Target, a peptidase S24 and S26 domain protein from Nitrosomonadales: MSPIDLIRSYKRKQHSNVEEIFVRVSNKSADIPLFNHKVSAGFPSPAADHVEVRLSADQYLVKNPTATYFVRVKGDSMINAGIFNGDVLVVDRSLDPSIGQIILAEIDGEFTVKYLGQNQLVPANPLYQSMRFDDADTVALIGVVTGSMRKFL

Starting minibinder, 92 residues: SFNPIDLLLEAGPDPGGYEAQDLDFRMAMYTLRNKLEDKAEREGLSKKMEKIFELIDKKYDAIKKKFEKKDPKAYKDALTLLEAVQKVVESN

The site lies mainly on the target's strands, where Ile21, Tyr69, Phe111 and Ile142 offer nonpolar surface alongside the acidic Glu19, Glu20, Glu106 and Glu110. The binder's second helix supplies most of the contacts, while its first helix reaches target Phe22 and Val23. Every structure and binding effect here is computed rather than measured. Each variant is made from and compared with the incumbent, the best design so far.

## Variant 1

Is changing binder phenylalanine 2 to tryptophan and leucine 23 to histidine a help, a hindrance or neither for binding?

Prediction: A large hindrance, so the starting design stays.

Binder Phe2 rests on target Phe22, and binder Leu23 on target Arg93, Phe111 and Ile142. The variant cannot be placed reliably on the target. A polar histidine plausibly suits leucine's largely nonpolar surroundings poorly, but the two substitutions' effects cannot be separated.

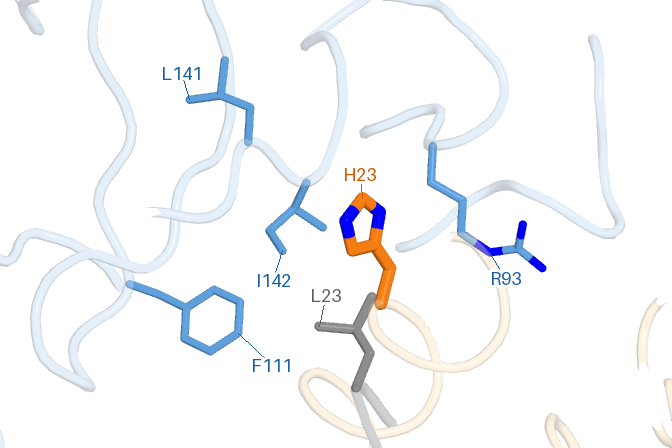
Leucine 23 to histidine, with the old side chain gray, the new one orange, and target Arg93, Phe111, Leu141 and Ile142 blue. Here and below, any dashes link polar atoms that lie close in one sampled model; a bond that most other predictions lack is treated as absent in the text.

## Variant 2

What is the binding consequence of changing binder methionine 27 to phenylalanine?

Prediction: Reduced binding, and methionine stays.

From the second helix, Met27 lies against target Ile21, Tyr69 and Phe111. Phenylalanine yields no dependable bound arrangement. Both residues are hydrophobic, so the likely difficulty is shape: a rigid ring may not fit where a flexible chain does.

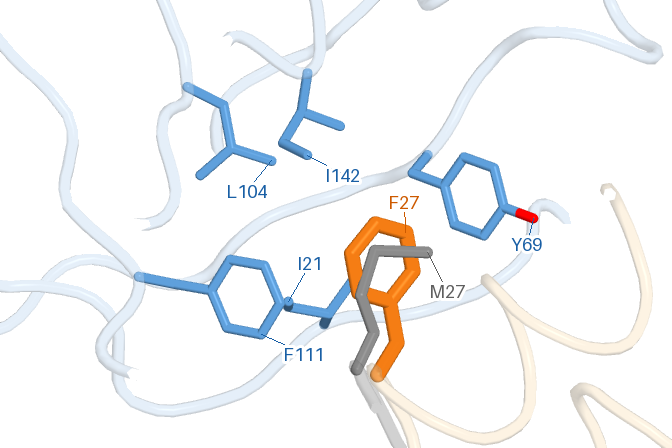
Methionine 27 to phenylalanine, with target Ile21, Tyr69 and Phe111.

## Variant 3

With its glutamate 50 changed to lysine, does the binder become less sticky toward the target?

Prediction: No, about equally sticky, and the substitution is not kept.

Glu50, in the third helix, only grazes target Ser2, and lysine only grazes target Pro3. Reversing the charge seems to matter little at so marginal a contact. Binder Asp38 also ceases to sit near the like-charged target Glu19, without evident benefit.

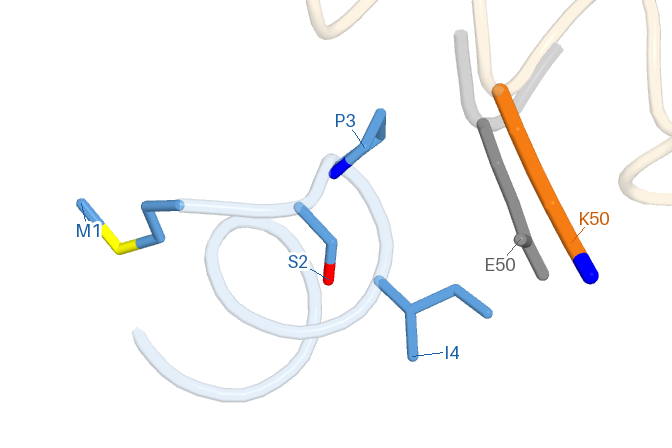
Glutamate 50 to lysine, with target Ser2 and Pro3.

## Variant 4

Would you expect changing tyrosine 30 to phenylalanine in the binder to help it engage the target?

Prediction: Yes, it should help, and this variant becomes the incumbent.

Tyr30, in the second helix, lies against target Val18, Glu110 and Phe111 and hydrogen-bonds to Ser16 and Glu110. Phenylalanine keeps the packing and gives up the bonds. Burying a hydroxyl means stripping away its water, and these bonds may not repay that cost. Elsewhere, binder Leu45 gains contact with target Ile7, while binder Asp24 loses its packing against target Tyr69.

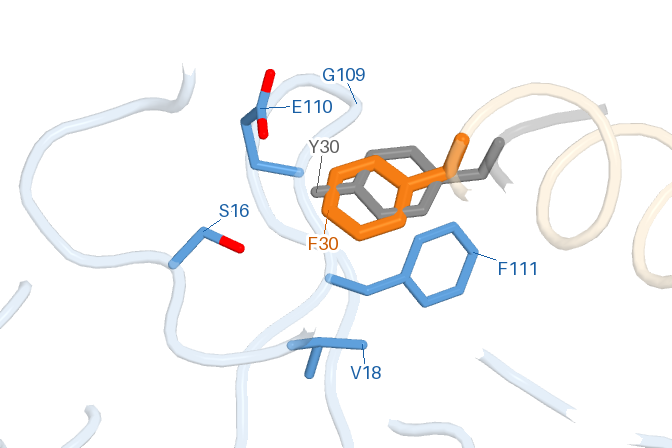
Tyrosine 30 to phenylalanine, with target Ser16, Val18, Glu110 and Phe111.

## Variant 5

Relative to the incumbent, would changing binder phenylalanine 2 to histidine raise or lower binding?

Prediction: Neither; binding is likely unchanged, and Phe2 stays.

Histidine preserves this loop position's contact with target Phe22 and adds packing and a hydrogen bond to target Glu20. Near a chain end, competition from water may leave such a bond worth little.

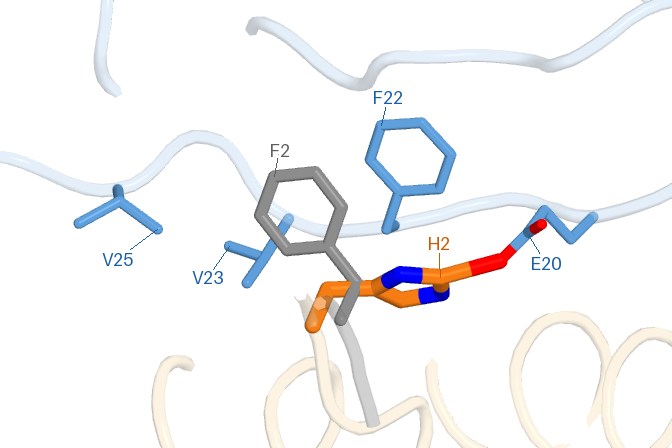
Phenylalanine 2 to histidine, with target Glu20 and Phe22.

## Variant 6

Would changing binder leucine 7 to phenylalanine and glutamate 37 to aspartate hurt binding?

Prediction: No, likely no real effect, and neither is kept.

In the first helix, Leu7 touches target Val23 and Tyr69, whereas phenylalanine touches only Val23. In the second, position 37 trades target Tyr10 for Lys11. The binder shifts, separating its Glu10 from target Val23 and its Phe53 from target Tyr10. The contacts do not explain why these losses are tolerated.

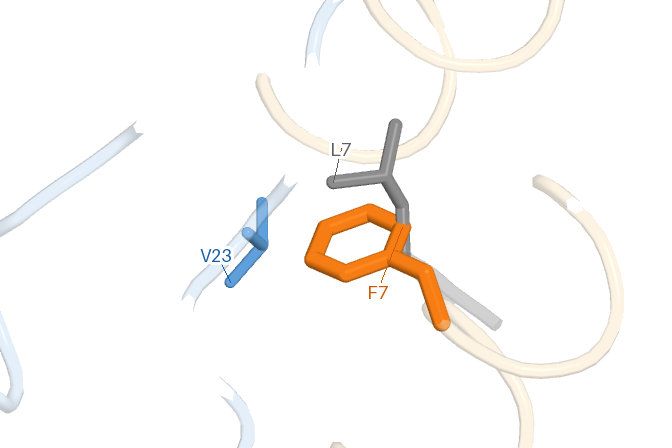
Leucine 7 to phenylalanine, with target Val23 and the old binder superimposed on the new pose.

## Variant 7

What is your verdict on changing binder phenylalanine 2 to isoleucine and asparagine 34 to histidine: help, hindrance or neither?

Prediction: A large hindrance to binding, so both are dropped.

Isoleucine still meets target Phe22. Asn34, in the second helix, hydrogen-bonds to the backbone of target Val18 and Glu19, while histidine merely brushes target Lys13, Glu19 and Lys74. Losing those bonds is the likelier cause, although this pair cannot establish it.

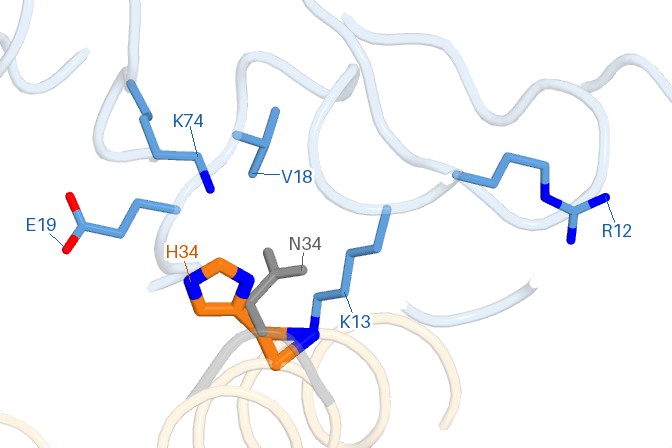
Asparagine 34 to histidine, with target Lys13, Val18, Glu19 and Lys74.

## Variant 8

How would you summarise the effect of changing binder aspartate 38 to glutamate?

Prediction: Essentially unaltered binding, and Asp38 stays.

Either side chain places a negative charge from the second helix near target Glu19, so the extra length presumably leaves any repulsion in place. Binder Glu37 loses contact with target Tyr10 at no apparent cost.

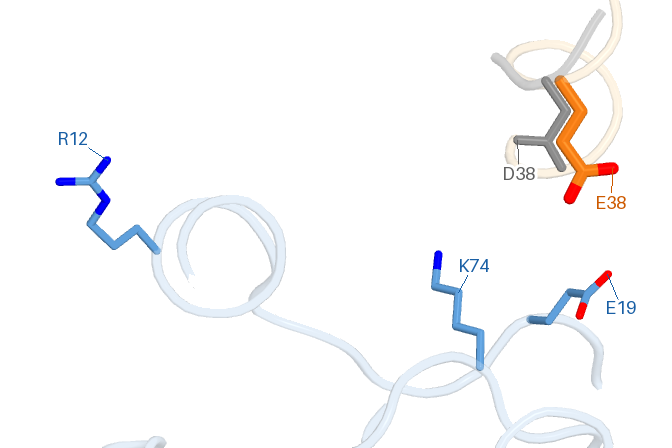
Aspartate 38 to glutamate, with target Arg12, Glu19 and Lys74.

## Variant 9

Does the binder become less sticky when its leucine 23 is changed to phenylalanine?

Prediction: Yes, far less sticky, so leucine stays.

Leucine's fit against target Arg93, Phe111 and Ile142 gives way to a complex too uncertain to interpret. This substitution stands alone and preserves hydrophobicity, suggesting that the position is selective for size or shape. Poor tolerance of rings would also fit the earlier histidine variant.

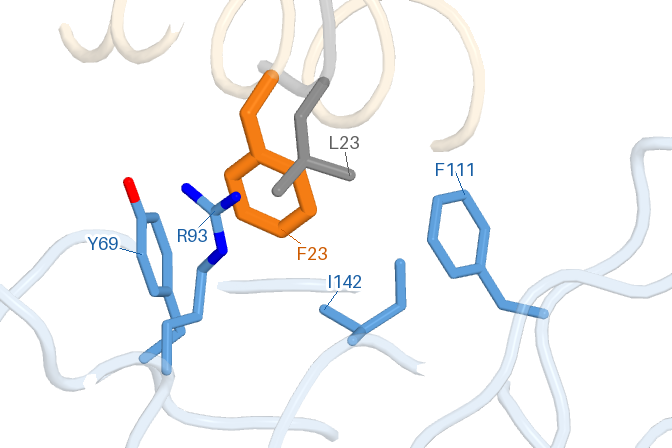
Leucine 23 to phenylalanine, with target Tyr69, Arg93, Phe111 and Ile142.

## Variant 10

Would you expect changing binder asparagine 34 to tyrosine to help engagement?

Prediction: No, it should greatly hinder engagement, and Asn34 stays.

Asparagine's compact amide bonds to the backbone of target Val18 and Glu19. With tyrosine, no trustworthy placement emerges. Backbone groups have little freedom to adapt to a partner, so a long aromatic side chain probably cannot reproduce that geometry.

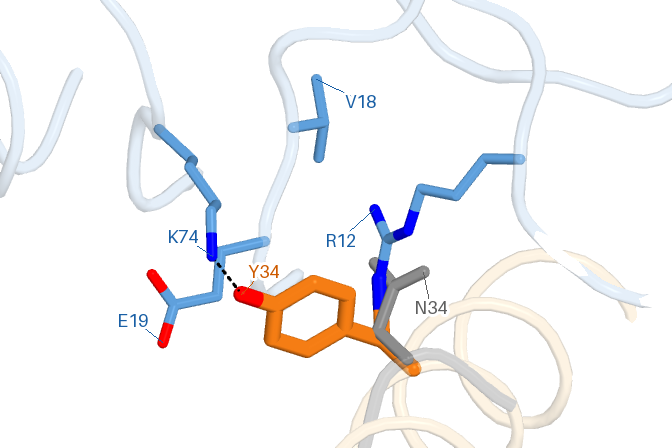
Asparagine 34 to tyrosine, with target Val18, Glu19 and Lys74.

## Variant 11

Would changing binder phenylalanine 2 to tyrosine raise or lower binding relative to the incumbent?

Prediction: Neither, most likely, and the incumbent stands.

Both rings lean on target Phe22, and the added hydroxyl finds no target partner. As with histidine, this loop position appears to accept extra polarity without profiting from it.

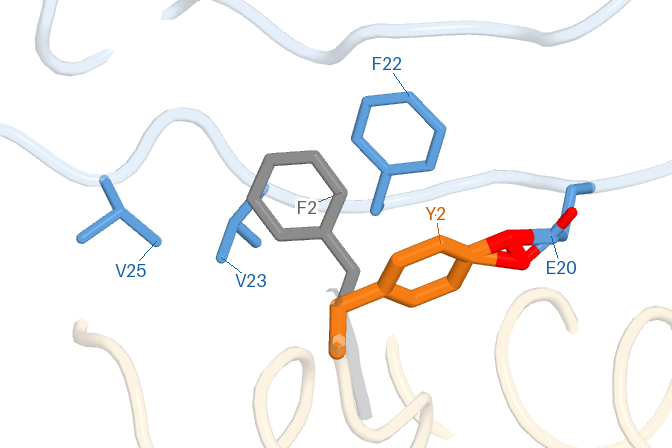
Phenylalanine 2 to tyrosine, with target Glu20, Phe22 and Val23.

## Variant 12

Would changing binder aspartate 24 to phenylalanine and glutamate 54 to isoleucine hurt its hold on the target?

Prediction: No, it likely makes little difference, and neither is carried forward.

Position 24, in the second helix, exchanges a hydrogen bond to target Tyr69 for packing against Arg93. In the third helix, isoleucine firms up a glancing contact with target Leu6, and elsewhere binder Leu7 gains target Ile21. The added packing may simply offset the lost bond.

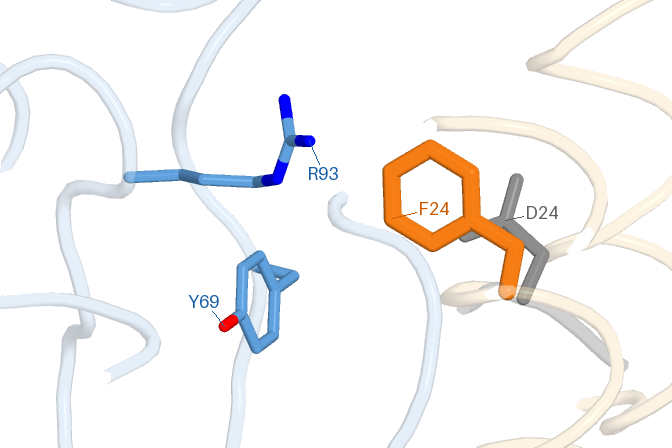
Aspartate 24 to phenylalanine, with target Tyr69 and Arg93.

## Variant 13

Is changing binder aspartate 24 to asparagine a help, a hindrance or neither?

Prediction: A help to binding, and Asn24 joins Phe30 in the incumbent.

Asparagine retains the hydrogen bond to target Tyr69 and also settles against that residue, while binder Leu7 gains contact with target Ile21. A neutral amide is probably cheaper to shield from water than a carboxylate. Unlike phenylalanine, it removes the charge without sacrificing the bond.

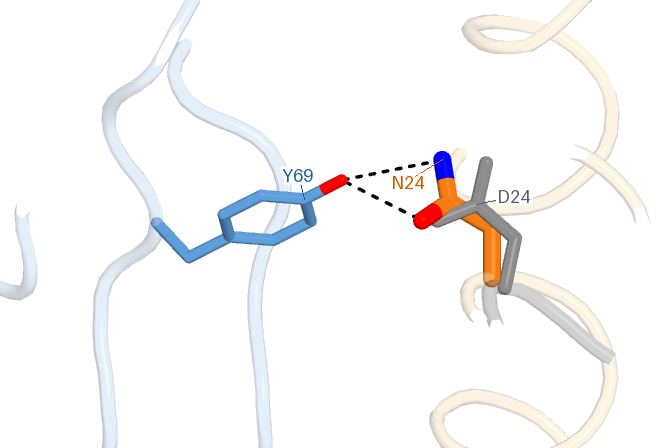
Aspartate 24 to asparagine, with target Tyr69.

## Variant 14

What does changing binder lysine 35 to arginine mean for binding?

Prediction: Binding is about the same, and lysine stays.

Both residues form a salt bridge from the second helix to target Glu20. Arginine's broader charged group seems to add nothing to what lysine supplies.

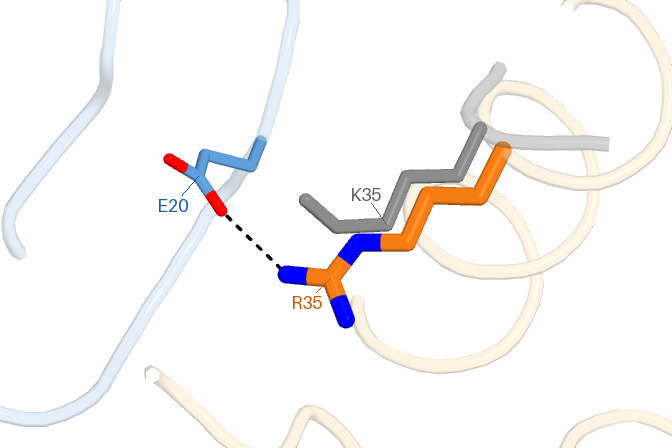
Lysine 35 to arginine, with target Glu20.

## Variant 15

Does the binder become less sticky on changing its phenylalanine 2 to arginine and alanine 20 to leucine?

Prediction: No, it becomes stickier, and both substitutions enter the incumbent.

Phe2 lies against target Ile21 and Phe22, whereas arginine only skims target Glu20 and Arg72. Ala20, in the second helix, has no consistent target contact, and leucine just reaches target Tyr69 and Arg93. These faint contacts do not explain the gain, and neither substitution can take the credit alone.

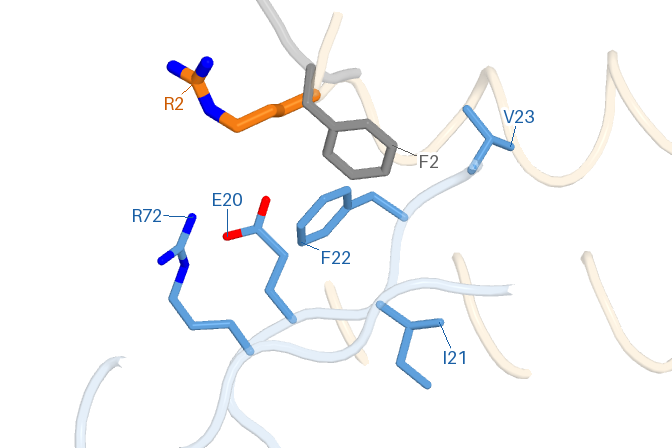
Phenylalanine 2 to arginine, with target Glu20, Ile21, Phe22 and Arg72.

## Variant 16

In this incumbent, would you expect changing binder lysine 35 to arginine to help engagement?

Prediction: No, engagement seems unaffected, and lysine again stays.

Lys35 now makes only slight contact with target Glu20, and arginine restores the salt bridge. The bridge appears to contribute little, perhaps because water solvates both charges well when they are apart.

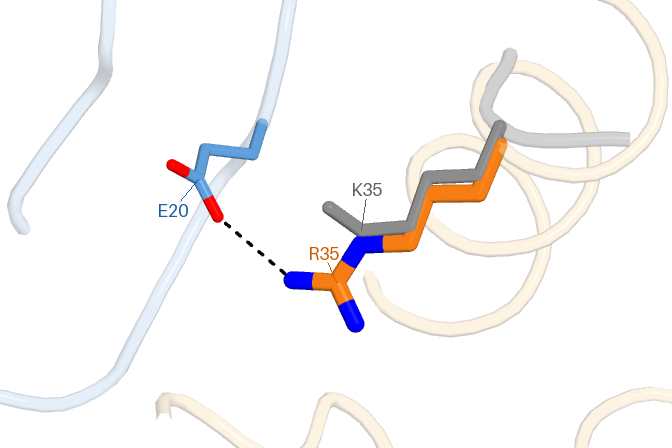
Lysine 35 to arginine, with target Glu20.

## Variant 17

Relative to the present incumbent, would changing binder asparagine 34 to tyrosine raise or lower binding?

Prediction: Lower it, most likely, so asparagine is retained.

This time tyrosine can be placed, resting against target Glu19 and Lys74, but the backbone hydrogen bonds to target Val18 and Glu19 are gone. Packing seems a poor replacement for those bonds, in keeping with the other variants at this position.

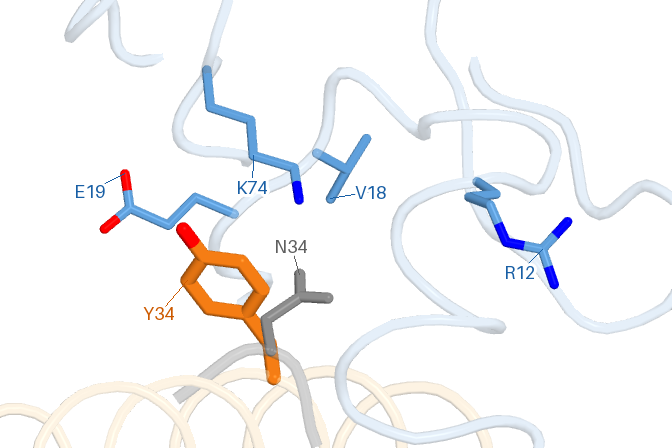
Asparagine 34 to tyrosine, with target Val18, Glu19 and Lys74.

## Variant 18

Would changing binder arginine 33 to proline hurt how it sticks to the target?

Prediction: Yes, it is expected to hurt badly, and Arg33 stays.

Arg33 hydrogen-bonds to the backbone of target Tyr10, a residue proline scarcely reaches. The binder shifts: its Thr31 trades a backbone bond to target Ile21 for packing, its Asn34 loses the bond to target Val18, and its Asp38 nears the like-charged target Glu19. Proline lacks the backbone hydrogen that a helix needs, so distortion of the second helix could explain these wider changes.

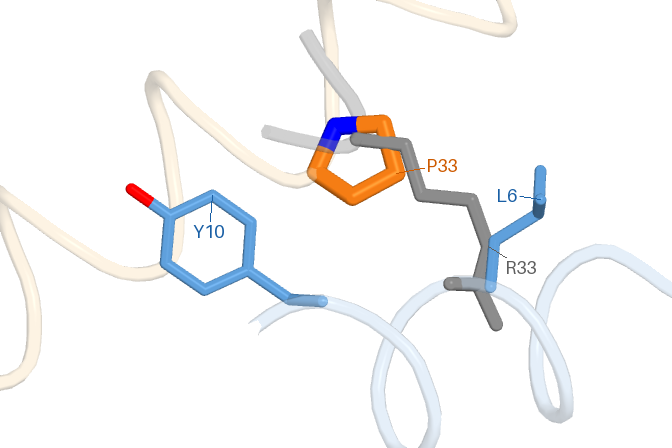
Arginine 33 to proline, with target Leu6 and Tyr10.

## The design and its interface

The best design overall: SRNPIDLLLEAGPDPGGYELQDLNFRMAMFTLRNKLEDKAEREGLSKKMEKIFELIDKKYDAIKKKFEKKDPKAYKDALTLLEAVQKVVESN

It carries phenylalanine 2 to arginine, alanine 20 to leucine, aspartate 24 to asparagine and tyrosine 30 to phenylalanine. Its predicted binding is far better than the starting design's, and its interface is modelled with confidence.

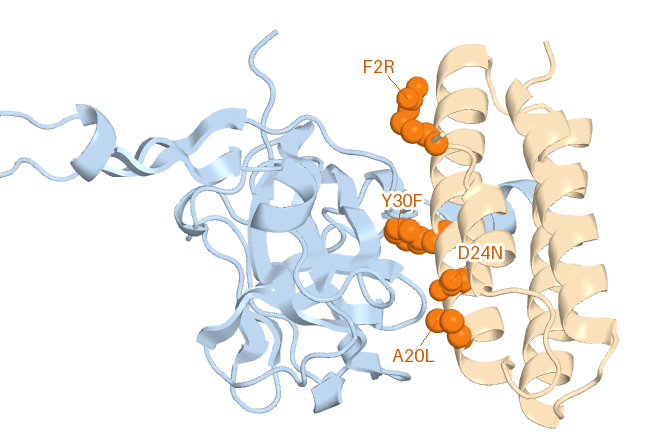
The final complex, with the target pale blue, the binder pale orange, and side chains that differ from the start as orange spheres.

The predictions favor an unbroken second helix presenting well-fitted nonpolar side chains. Binder Leu23 meets target Arg93 and Ile142, flexible Met27 meets target Ile21, Tyr69 and Phe111, and Phe30, preferred over tyrosine, meets target Val18, Glu110 and Phe111. From the first helix, Leu7 extends this surface to target Phe22 and Val23.

They also favor small neutral amides: binder Asn24 against target Tyr69, and binder Asn34 against the backbone of target Val18 and Glu19. Binder Thr31 and Arg33 add bonds to the target backbone, and binder Arg26 pairs with target Glu106, though no variant tests Thr31 or Arg26. Binder Arg2 and Leu20 are favored as a pair, while the single substitutions at positions 2, 35, 38 and 50 make little difference.

The changes to avoid, on these predictions, are rings at binder positions 23 and 27, bulky replacements for Asn34, and proline at position 33 in the helix that carries the interface.